Improving a minibinder against a putative cyanobacterial endonuclease domain

The target is a protein from Cyanophyceae that contains a putative restriction endonuclease domain, and the sequence used here may cover just one domain of it. The binding site spans a helix, a neighbouring patch of strands and the loops around them.

Target sequence: MTPAVTRKLTLDEFLSLPEGETACELIDGEAIPKMSPQRFHSRTSGELYVLLRQWAQDRGEVGIEWAVILSREGKPWVPVPDLLYISNERLSSMGDDDGPCLVPPELAIEVISPDQSFGGMAEKATDYLSSGISRVWIVDPKAKTITVFMPEQLPITYRENRILSDELFPELELTAQDVFRGIITNG

Starting binder sequence: MDEVARLIRRLYFLLRVNASYILDIIENGGDNFDEEEIIEEVEDKIRISERRIEKIKEAIKKQ

In silico complex, binder last:
Amino acid sequence: MTPAVTRKLTLDEFLSLPEGETACELIDGEAIPKMSPQRFHSRTSGELYVLLRQWAQDRGEVGIEWAVILSREGKPWVPVPDLLYISNERLSSMGDDDGPCLVPPELAIEVISPDQSFGGMAEKATDYLSSGISRVWIVDPKAKTITVFMPEQLPITYRENRILSDELFPELELTAQDVFRGIITNG
Amino acid sequence: MDEVARLIRRLYFLLRVNASYILDIIENGGDNFDEEEIIEEVEDKIRISERRIEKIKEAIKKQ
């Protein structure tokens, strides 16, 4: 345990850290711990997983807390999205080893925790898109919204019974109402 | 092309996105809306914008 502060980690050094106590992201050479999810975050992620997995059966893979090796501003970046979807097509460009996701998936999903903000997540979404991810969903359990980021246009926010559909995900339809079912805030 | 221009475009994009989202929460948030939490979101946007402005200032100095 060197002073945790002074030396930047390379990608290889980061990937060699012992797994275990806390999942970490590699950001600008630093291993940044992920916070454990609270109740609403956990419930929301679970509902999204169920809806996505049913749709994704023979189309690809839905990952939970699966680290992705990307690049940001010319430096290694290893985020850990709450959920991701990767098509069989993109999967075929990587090996079958049990490791991080080596290519940008089609979809990354971040569910906002109480210690995070939409603004910070919007920044992360633009970094994901610049790295080759095709869609980013920022899911806000407090606001009961799903905001969809895509390249070269303003994001779209879905709430209540407005149907979220996307030509990139044929036959996938869901609503914020379905995702946030049973979440009760201030009344 | 110009690093400064790229950084300014990103700042402008994030300002538009964040402002739109805050307005959506105010107009459509219903009983989930909490004014103190909205103020915290606005404060966070200000901090993010200030950080982005500092990056732009640094990029200008490197030219």
């Amino acid at each position: 345990m060197t002073p945790a502060v002074t030396r930047k980690l390379t990608l290889d050094e980061f990937l060699s850290l012992p797994e275990g106590e806390t999942a970490c992201e590699l950001i600008d050479g630093e291993a940044i711990p992920k916070m454990s999810p609270q109740r609403f975050h956990s419930r929301t992620s679970g509902e999204l997983y169920v809806l996505l997995r049913q749709w994704a059966q023979d189309r690809g893979e839905v990952g939970i807390e699966w680290a992705v090796i990307l690049s940001r501003e010319g430096k290694p970046w290893v985020p850990v999205p709450d959920l991701l979807y990767i098509s069989n097509e993109r999967l075929s460009s990587m090996g079958d080893d049990d490791g991080p996701c080596l290519v940008p998936p089609e979809l990354a999903i971040e569910v906002i925790s109480p210690d995070q903000s939409f603004g910070g997540m919007a920044e992360k979404a633009t970094d994901y898109l610049s790295s080759g991810i095709s869609r980013v969903w920022i899911v806000d359990p407090k606001a009961k919204t799903i905001t969809v980021f895509m390249p070269e246009q303003l994001p779209i926010t879905y709430r209540e019974n407005r149907i979220l559909s996307d030509e990139l995900f044929p036959e996938l339809e869901l609503t914020a109402q379905d995702v946030f079912r049973g979440i009760i805030t201030n009344g | 092309m110009d690093e400064v221009a790229r950084l300014i475009r990103r700042l402008y994009f994030l300002l538009r996105v964040n402002a739109s989202y805050i307005l959506d929460i105010i107009e459509n948030g219903g009983d989930n809306f909490d004014e103190e939490e909205i103020i915290e979101e606005v404060e966070d946007k200000i901090r993010i914008s200030e950080r982005r402005i500092e990056k732009i200032k640094e990029a200008i100095k490197k030219q």

All structures and binding outcomes described here come from computation, not from experiment.

The binder has 63 residues, so any higher residue number belongs to the target. Its first helix lies across target F118, A122, T126, F149, L154 and P155, while its second runs past target S117, G119 and E123. Each candidate makes a few replacements in the reference, the most favourably predicted design up to that point, which is initially the starting binder.

The first candidate changes V to A at position 17 and Y to F at position 21, and the result is a large predicted loss. In the reference, both residues sit on the first helix: V17 rests against target F118, F149 and P155, and Y21 touches F118 while hydrogen bonding to D140 and T145. Alanine offers less nonpolar surface, and phenylalanine lacks the hydroxyl for those bonds. The candidate cannot be placed reliably on the target, so the two effects cannot be separated. Neither replacement is kept.

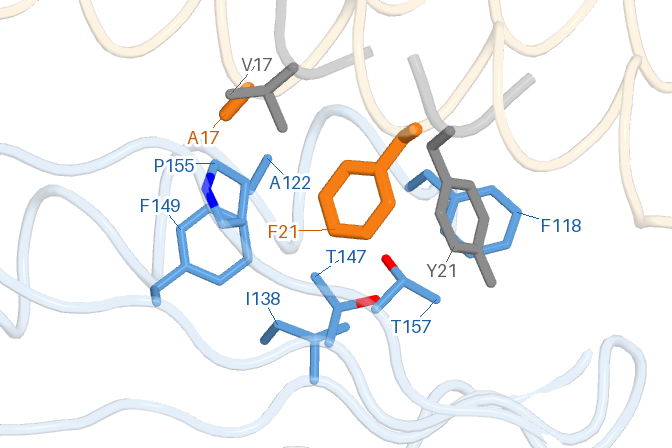
Y to F at position 21 and V to A at position 17 near target F118, F149 and P155, with old side chains in gray, new ones in orange and target residues in blue. In every panel, a dashed line is a polar contact in that particular model; the description keeps to bonds found in a majority of the models.

With Y to N at position 12 and N to S at position 18, the binder is expected to be stronger. Position 12 has no lasting contact with the target before or after. N18 only grazes target F118, G119 and A122, and the smaller serine stays clear. Elsewhere, binder E41 settles against F118, and N32 against A143 and K144. Less crowding at position 18 may let the binder seat better, but the contacts give no firm explanation. This candidate becomes the reference.

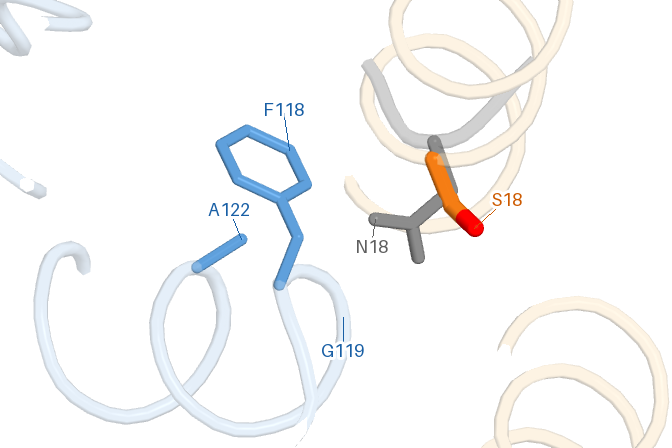
N to S at position 18 beside target F118, G119 and A122.

Replacing N with Q at position 28 and K with Y at position 55 makes the modelled interaction much weaker. N28, at the end of the first helix, lies against target R159 with a hydrogen bond involving the backbone. K55, on the second helix, forms a salt bridge with target E73, which neutral tyrosine cannot do. No dependable binding arrangement emerges to show which change matters, and the reference stays.

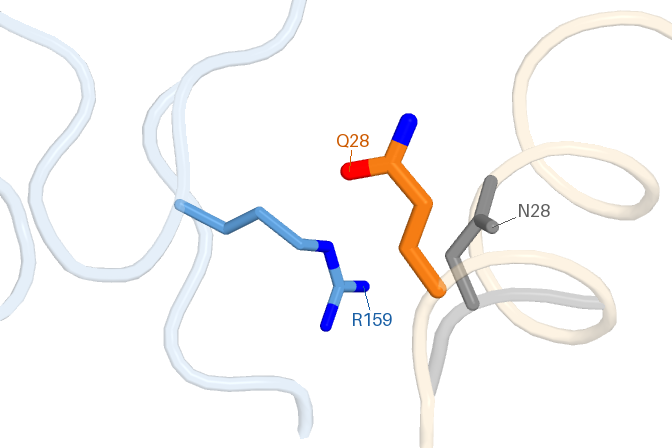
N to Q at position 28 beside target R159.

The next candidate has F to T at position 13 and G to T at position 29, and the modelled interface deteriorates sharply. The ring of binder F13 spans target T126, L154 and P155, whereas the small, polar threonine reaches only P155. In the binder's loop, G29 brushes target R159 and T29 makes no consistent contact; nearby N28 and N32 also lose interactions. Poorer coverage of a nonpolar patch is a likely cause, though the loop may contribute. The pair is discarded.

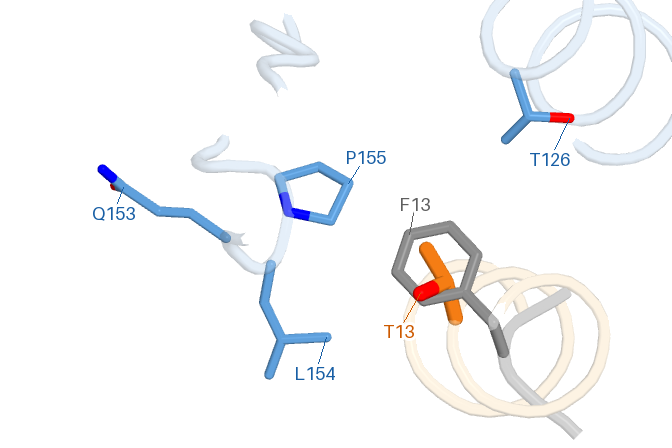
F to T at position 13 among target T126, Q153, L154 and P155.

Changing F to L at position 13 and E to A at position 37 is predicted to diminish binding. Leucine is nonpolar, yet it only skims target T126 and L154, suggesting that the patch needs the reach of a ring. On the second helix, A37 still touches target K142 and removes a negative charge that sat close to target D140. Any benefit from that is not enough, and the K55 salt bridge to target E73 also disappears. The reference is retained.

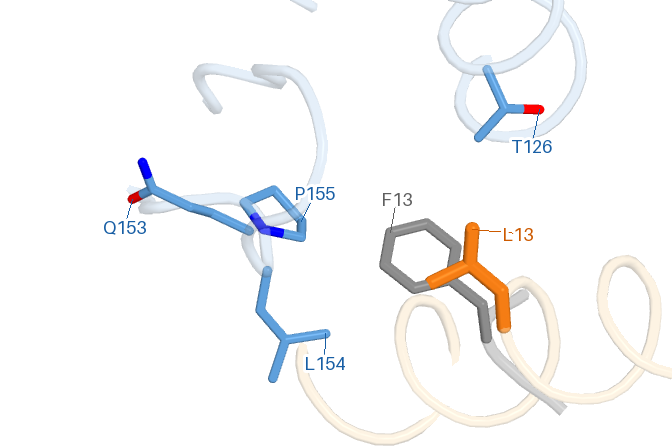
F to L at position 13 among target T126, Q153, L154 and P155.

A candidate with L to I at position 14, Y to L at position 21 and N to V at position 32 is expected to be a far weaker binder. In the reference, L14 contacts target A122 and E123, and N32 contacts A143 and K144. The candidate has no trustworthy placement, so its own contacts are unknown. Leucine at position 21 gives up both the ring and the hydroxyl that bonds to target D140 and T145, making it a suspect, though an unproven one. The candidate is dropped.

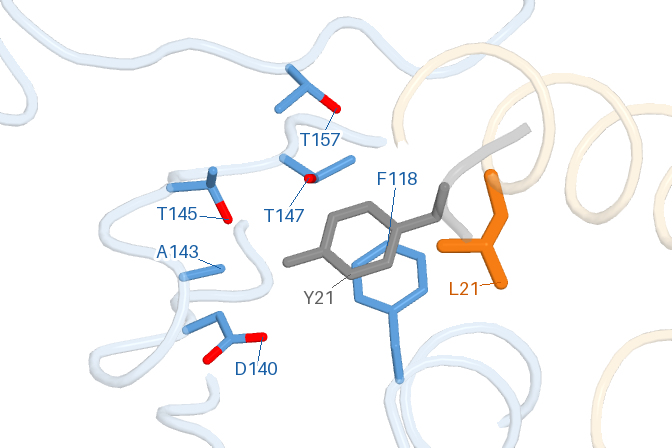
Y to L at position 21 near target F118, D140 and T145.

D to W at position 24, together with E to Q at position 41, brings a large predicted loss. Binder D24 forms a salt bridge with target R159, which a bulky, uncharged tryptophan cannot replace. E41 hydrogen bonds to the backbone of target F118 and G119, near the start of the target helix. Exposed backbone NH groups at such a place generally favor a carboxylate over a neutral amide. Either change could matter, but the modelled complex is too uncertain to tell, and the reference stands.

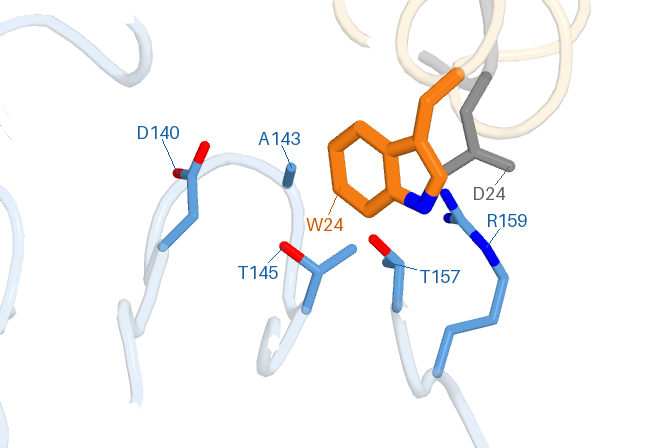
D to W at position 24, laid onto the reference's pose, near target D140, T157 and R159.

The modelled interaction gets weaker with E to S at position 41 and I to F at position 48. Serine appears too short to reach target S117, F118 and G119, and the backbone hydrogen bonds vanish. Further along the second helix, I48 lies against target G119, while the larger F48 leans on E123 instead. Glycine leaves a shallow surface that may suit the more compact isoleucine. Neither replacement is carried forward.

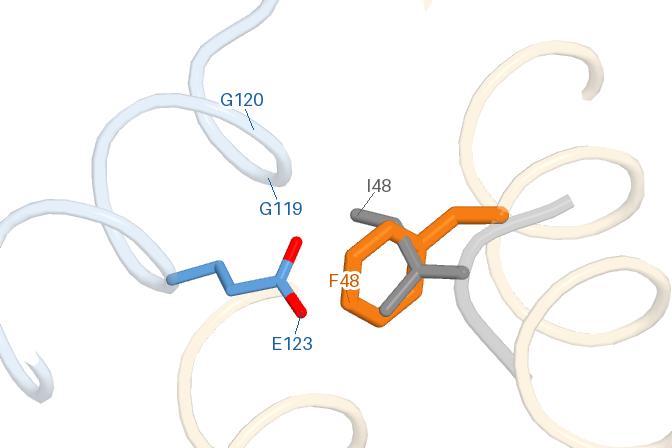
I to F at position 48 near target G119, G120 and E123.

Another candidate combines N to D at position 28, E to I at position 37 and D to E at position 44, for a predicted loss. D28 gains a salt bridge with target R159 but gives up the backbone hydrogen bond, and I37 still touches target K142. The longer E44 keeps its hydrogen bond to target S117, loses the one to the G120 backbone and brings its charge close to target E123. That repulsion may help offset the new salt bridge, as may the loss of binder N32's contacts. The reference is unchanged.

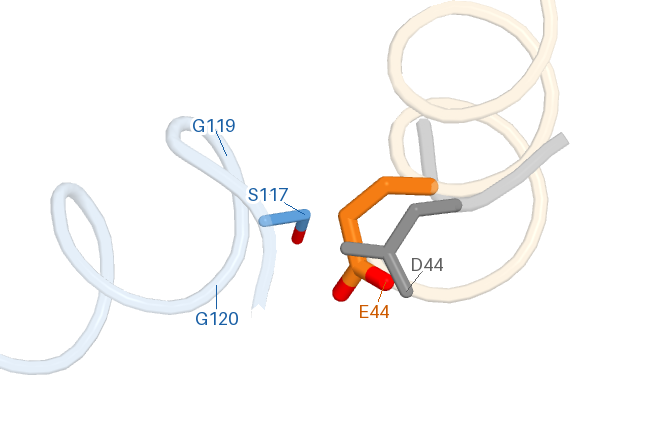
D to E at position 44 beside target S117, G119 and G120.

When E goes to K at position 37 and D to L at position 44, the modelled interface deteriorates. K37 leaves target K142 and turns an unfavourable approach to D140 into a salt bridge. L44 still touches target S117 but cannot hydrogen bond to it or to the G120 backbone. Both alternatives at position 44 lose the G120 bond, which suggests that a short polar group fits best there. This pair is also set aside.

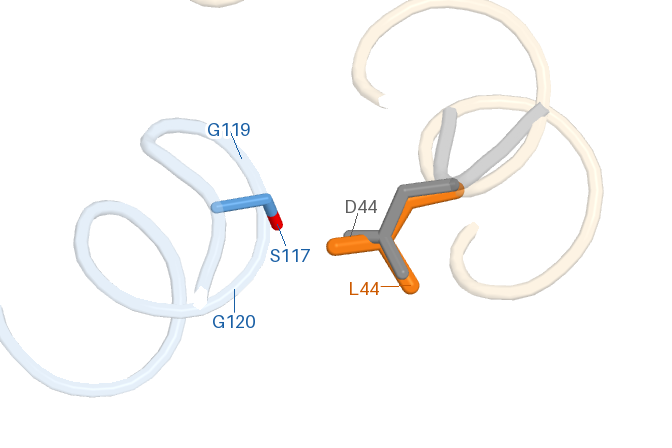
D to L at position 44 beside target S117, G119 and G120.

L to I at position 14, V to A at position 17 and S to K at position 20 are together predicted to boost binding. I14 keeps target E123 but lets go of A122, and A17 keeps F149 and P155 but lets go of F118. Where S20 made no lasting contact, K20 lays its long chain against target L154 and hydrogen bonds to the P155 backbone. Binder Y21 and D24 also reach target T157. The lysine is a plausible source of the gain, though it is not tested alone. This candidate becomes the reference, and shows that I14 and A17, both seen in unfavourable combinations, can be accommodated.

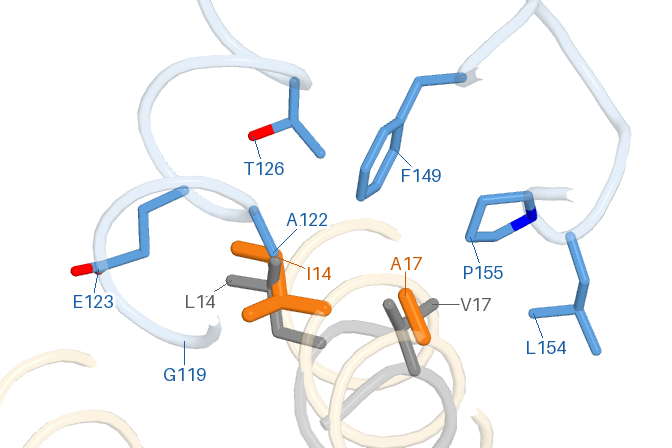
V to A at position 17 and L to I at position 14 near target A122, E123, F149 and P155.

With D to Q at position 24, E to D at position 37 and I to R at position 48, the modelled interaction becomes much weaker. Q24 hydrogen bonds to target T157 but loses the salt bridge to R159. D37 preserves the pairing that E37 has with target K142 in this reference. R48 adds a salt bridge to target E123 and presses against G120, while binder E41 loses its bond to the G119 backbone. The missing charge at position 24 and crowding at position 48 are both possible causes. The reference holds.

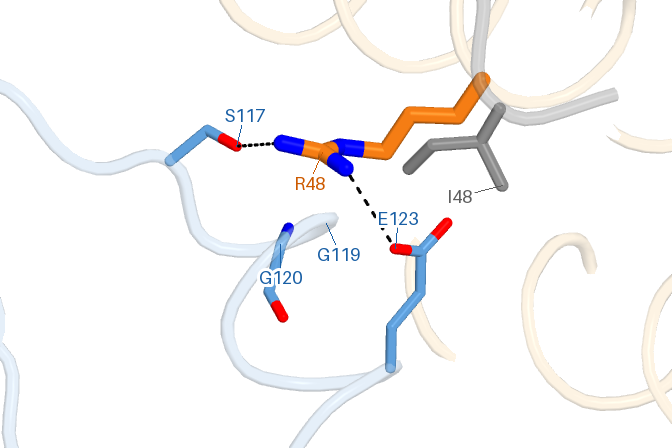
I to R at position 48 near target S117, G119, G120 and E123.

A candidate carrying F to V at position 13, K to H at position 20 and R to M at position 52 is expected to be a weaker binder. V13 retains target F149 and P155 but misses L154. H20 shifts to target T157, abandoning L154 and the P155 backbone. M52 loses the salt bridge that arginine makes with target E123, and binder Y21 no longer bonds to T145. With so much lost at once, no single replacement can be blamed, and none is kept.

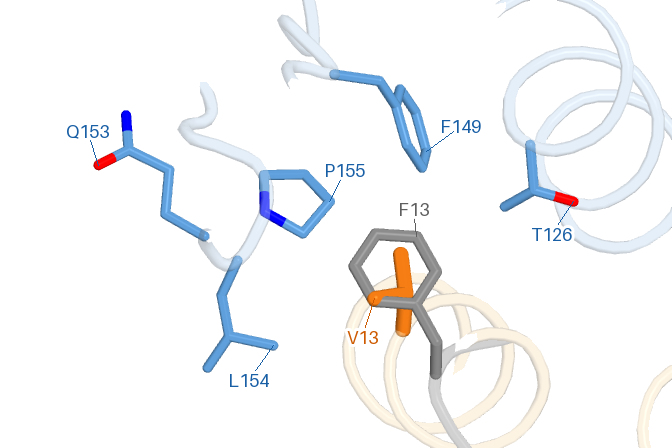
F to V at position 13 near target T126, F149, L154 and P155.

R to Q at position 10 and N to V at position 32 yield a predicted gain. Q10 gives up salt bridges with target E73 and D127, but keeps the hydrogen bond to S130 and rests against T126. In the loop, N32 only brushes target N186, whereas V32 lies against K142. Its neighbour F33 now meets target K142 and A143, and I14 reaches A122. Closer nonpolar contact seems to outweigh the lost charge pairs. Both replacements enter the reference.

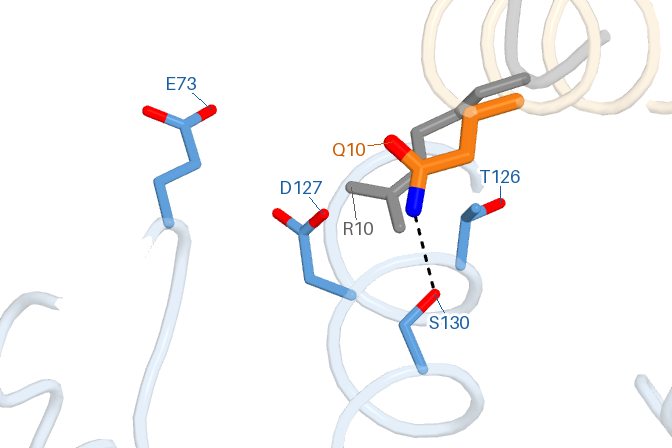
R to Q at position 10 among target E73, T126, D127 and S130.

The modelled interface deteriorates greatly with Y to F at position 21, F to P at position 33 and K to S at position 55. No credible complex is obtained. The replacements remove the hydroxyl that bonds to target D140 and T145, the ring against K142 and A143, and the charge paired with E73. Proline may also reshape the loop. Every candidate lacking Y21 has lost a reliable placement, which points to its hydroxyl, although other changes always accompany it. The reference remains.

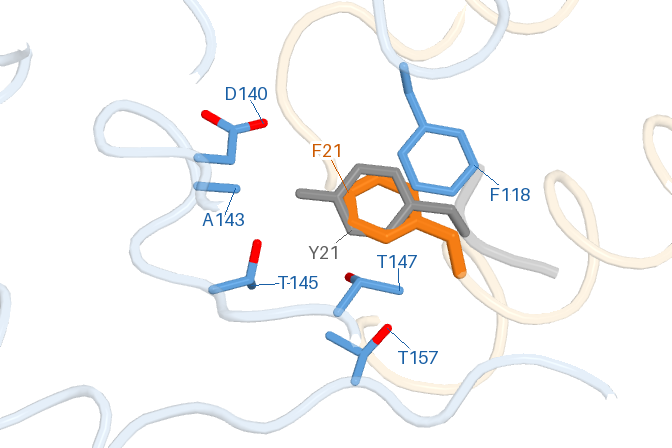
Y to F at position 21 near target F118, D140, T145 and T157.

Changing N to I at position 28 and E to Q at position 41 is predicted to diminish binding. I28 moves from target R159 to A143. Q41 makes only glancing contact with target S117, F118 and G119 and loses the backbone hydrogen bonds, consistent with a need for the carboxylate. Binder K20 also loses its hold on L154 and P155, and Y21 its bond to T145. The candidate is not adopted.

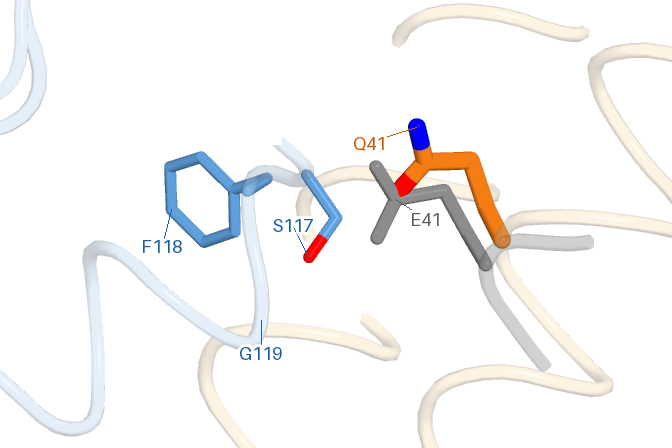
E to Q at position 41 beside target S117, F118 and G119.

The best design overall is therefore the current reference, which is expected to be a much stronger binder than the start and has a confidently modelled interface. It carries Q10, N12, I14, A17, S18, K20 and V32.

Final binder sequence: MDEVARLIRQLNFILRASAKYILDIIENGGDVFDEEEIIEEVEDKIRISERRIEKIKEAIKKQ

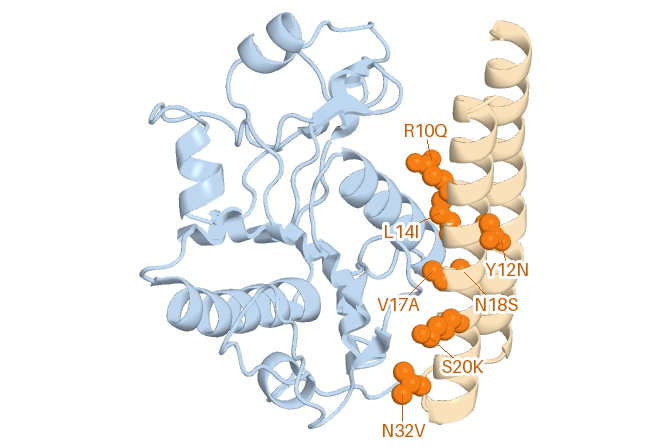
The whole final complex, with the target in pale blue, the binder in pale orange and side chains that differ from the start as orange spheres.

Because replacements come in groups, the lessons for single positions are inferences. On the binder's first helix, the predictions favor an aromatic ring at position 13 over target T126, F149, L154 and P155, and a tyrosine at position 21 to bond with D140 and T145. They also favor an acid at position 24 facing R159 and a lysine at position 20 reaching the P155 backbone. Compact nonpolar residues fit at positions 14 and 17, glutamine at position 10 and asparagine at position 28. In the loop, nonpolar residues at positions 32 and 33 suit target K142 and A143.

On the second helix, the predictions favor glutamate at position 41 for the backbone of target F118 and G119, aspartate at position 44 for S117, and isoleucine at position 48 against G119. Positive side chains at positions 51, 52 and 55 complement target E123, D127 and E73. They argue against shrinking F13, removing the Y21 hydroxyl, neutralizing position 24 or 41, or adding bulk at position 44 or 48, even when the change offers a new salt bridge.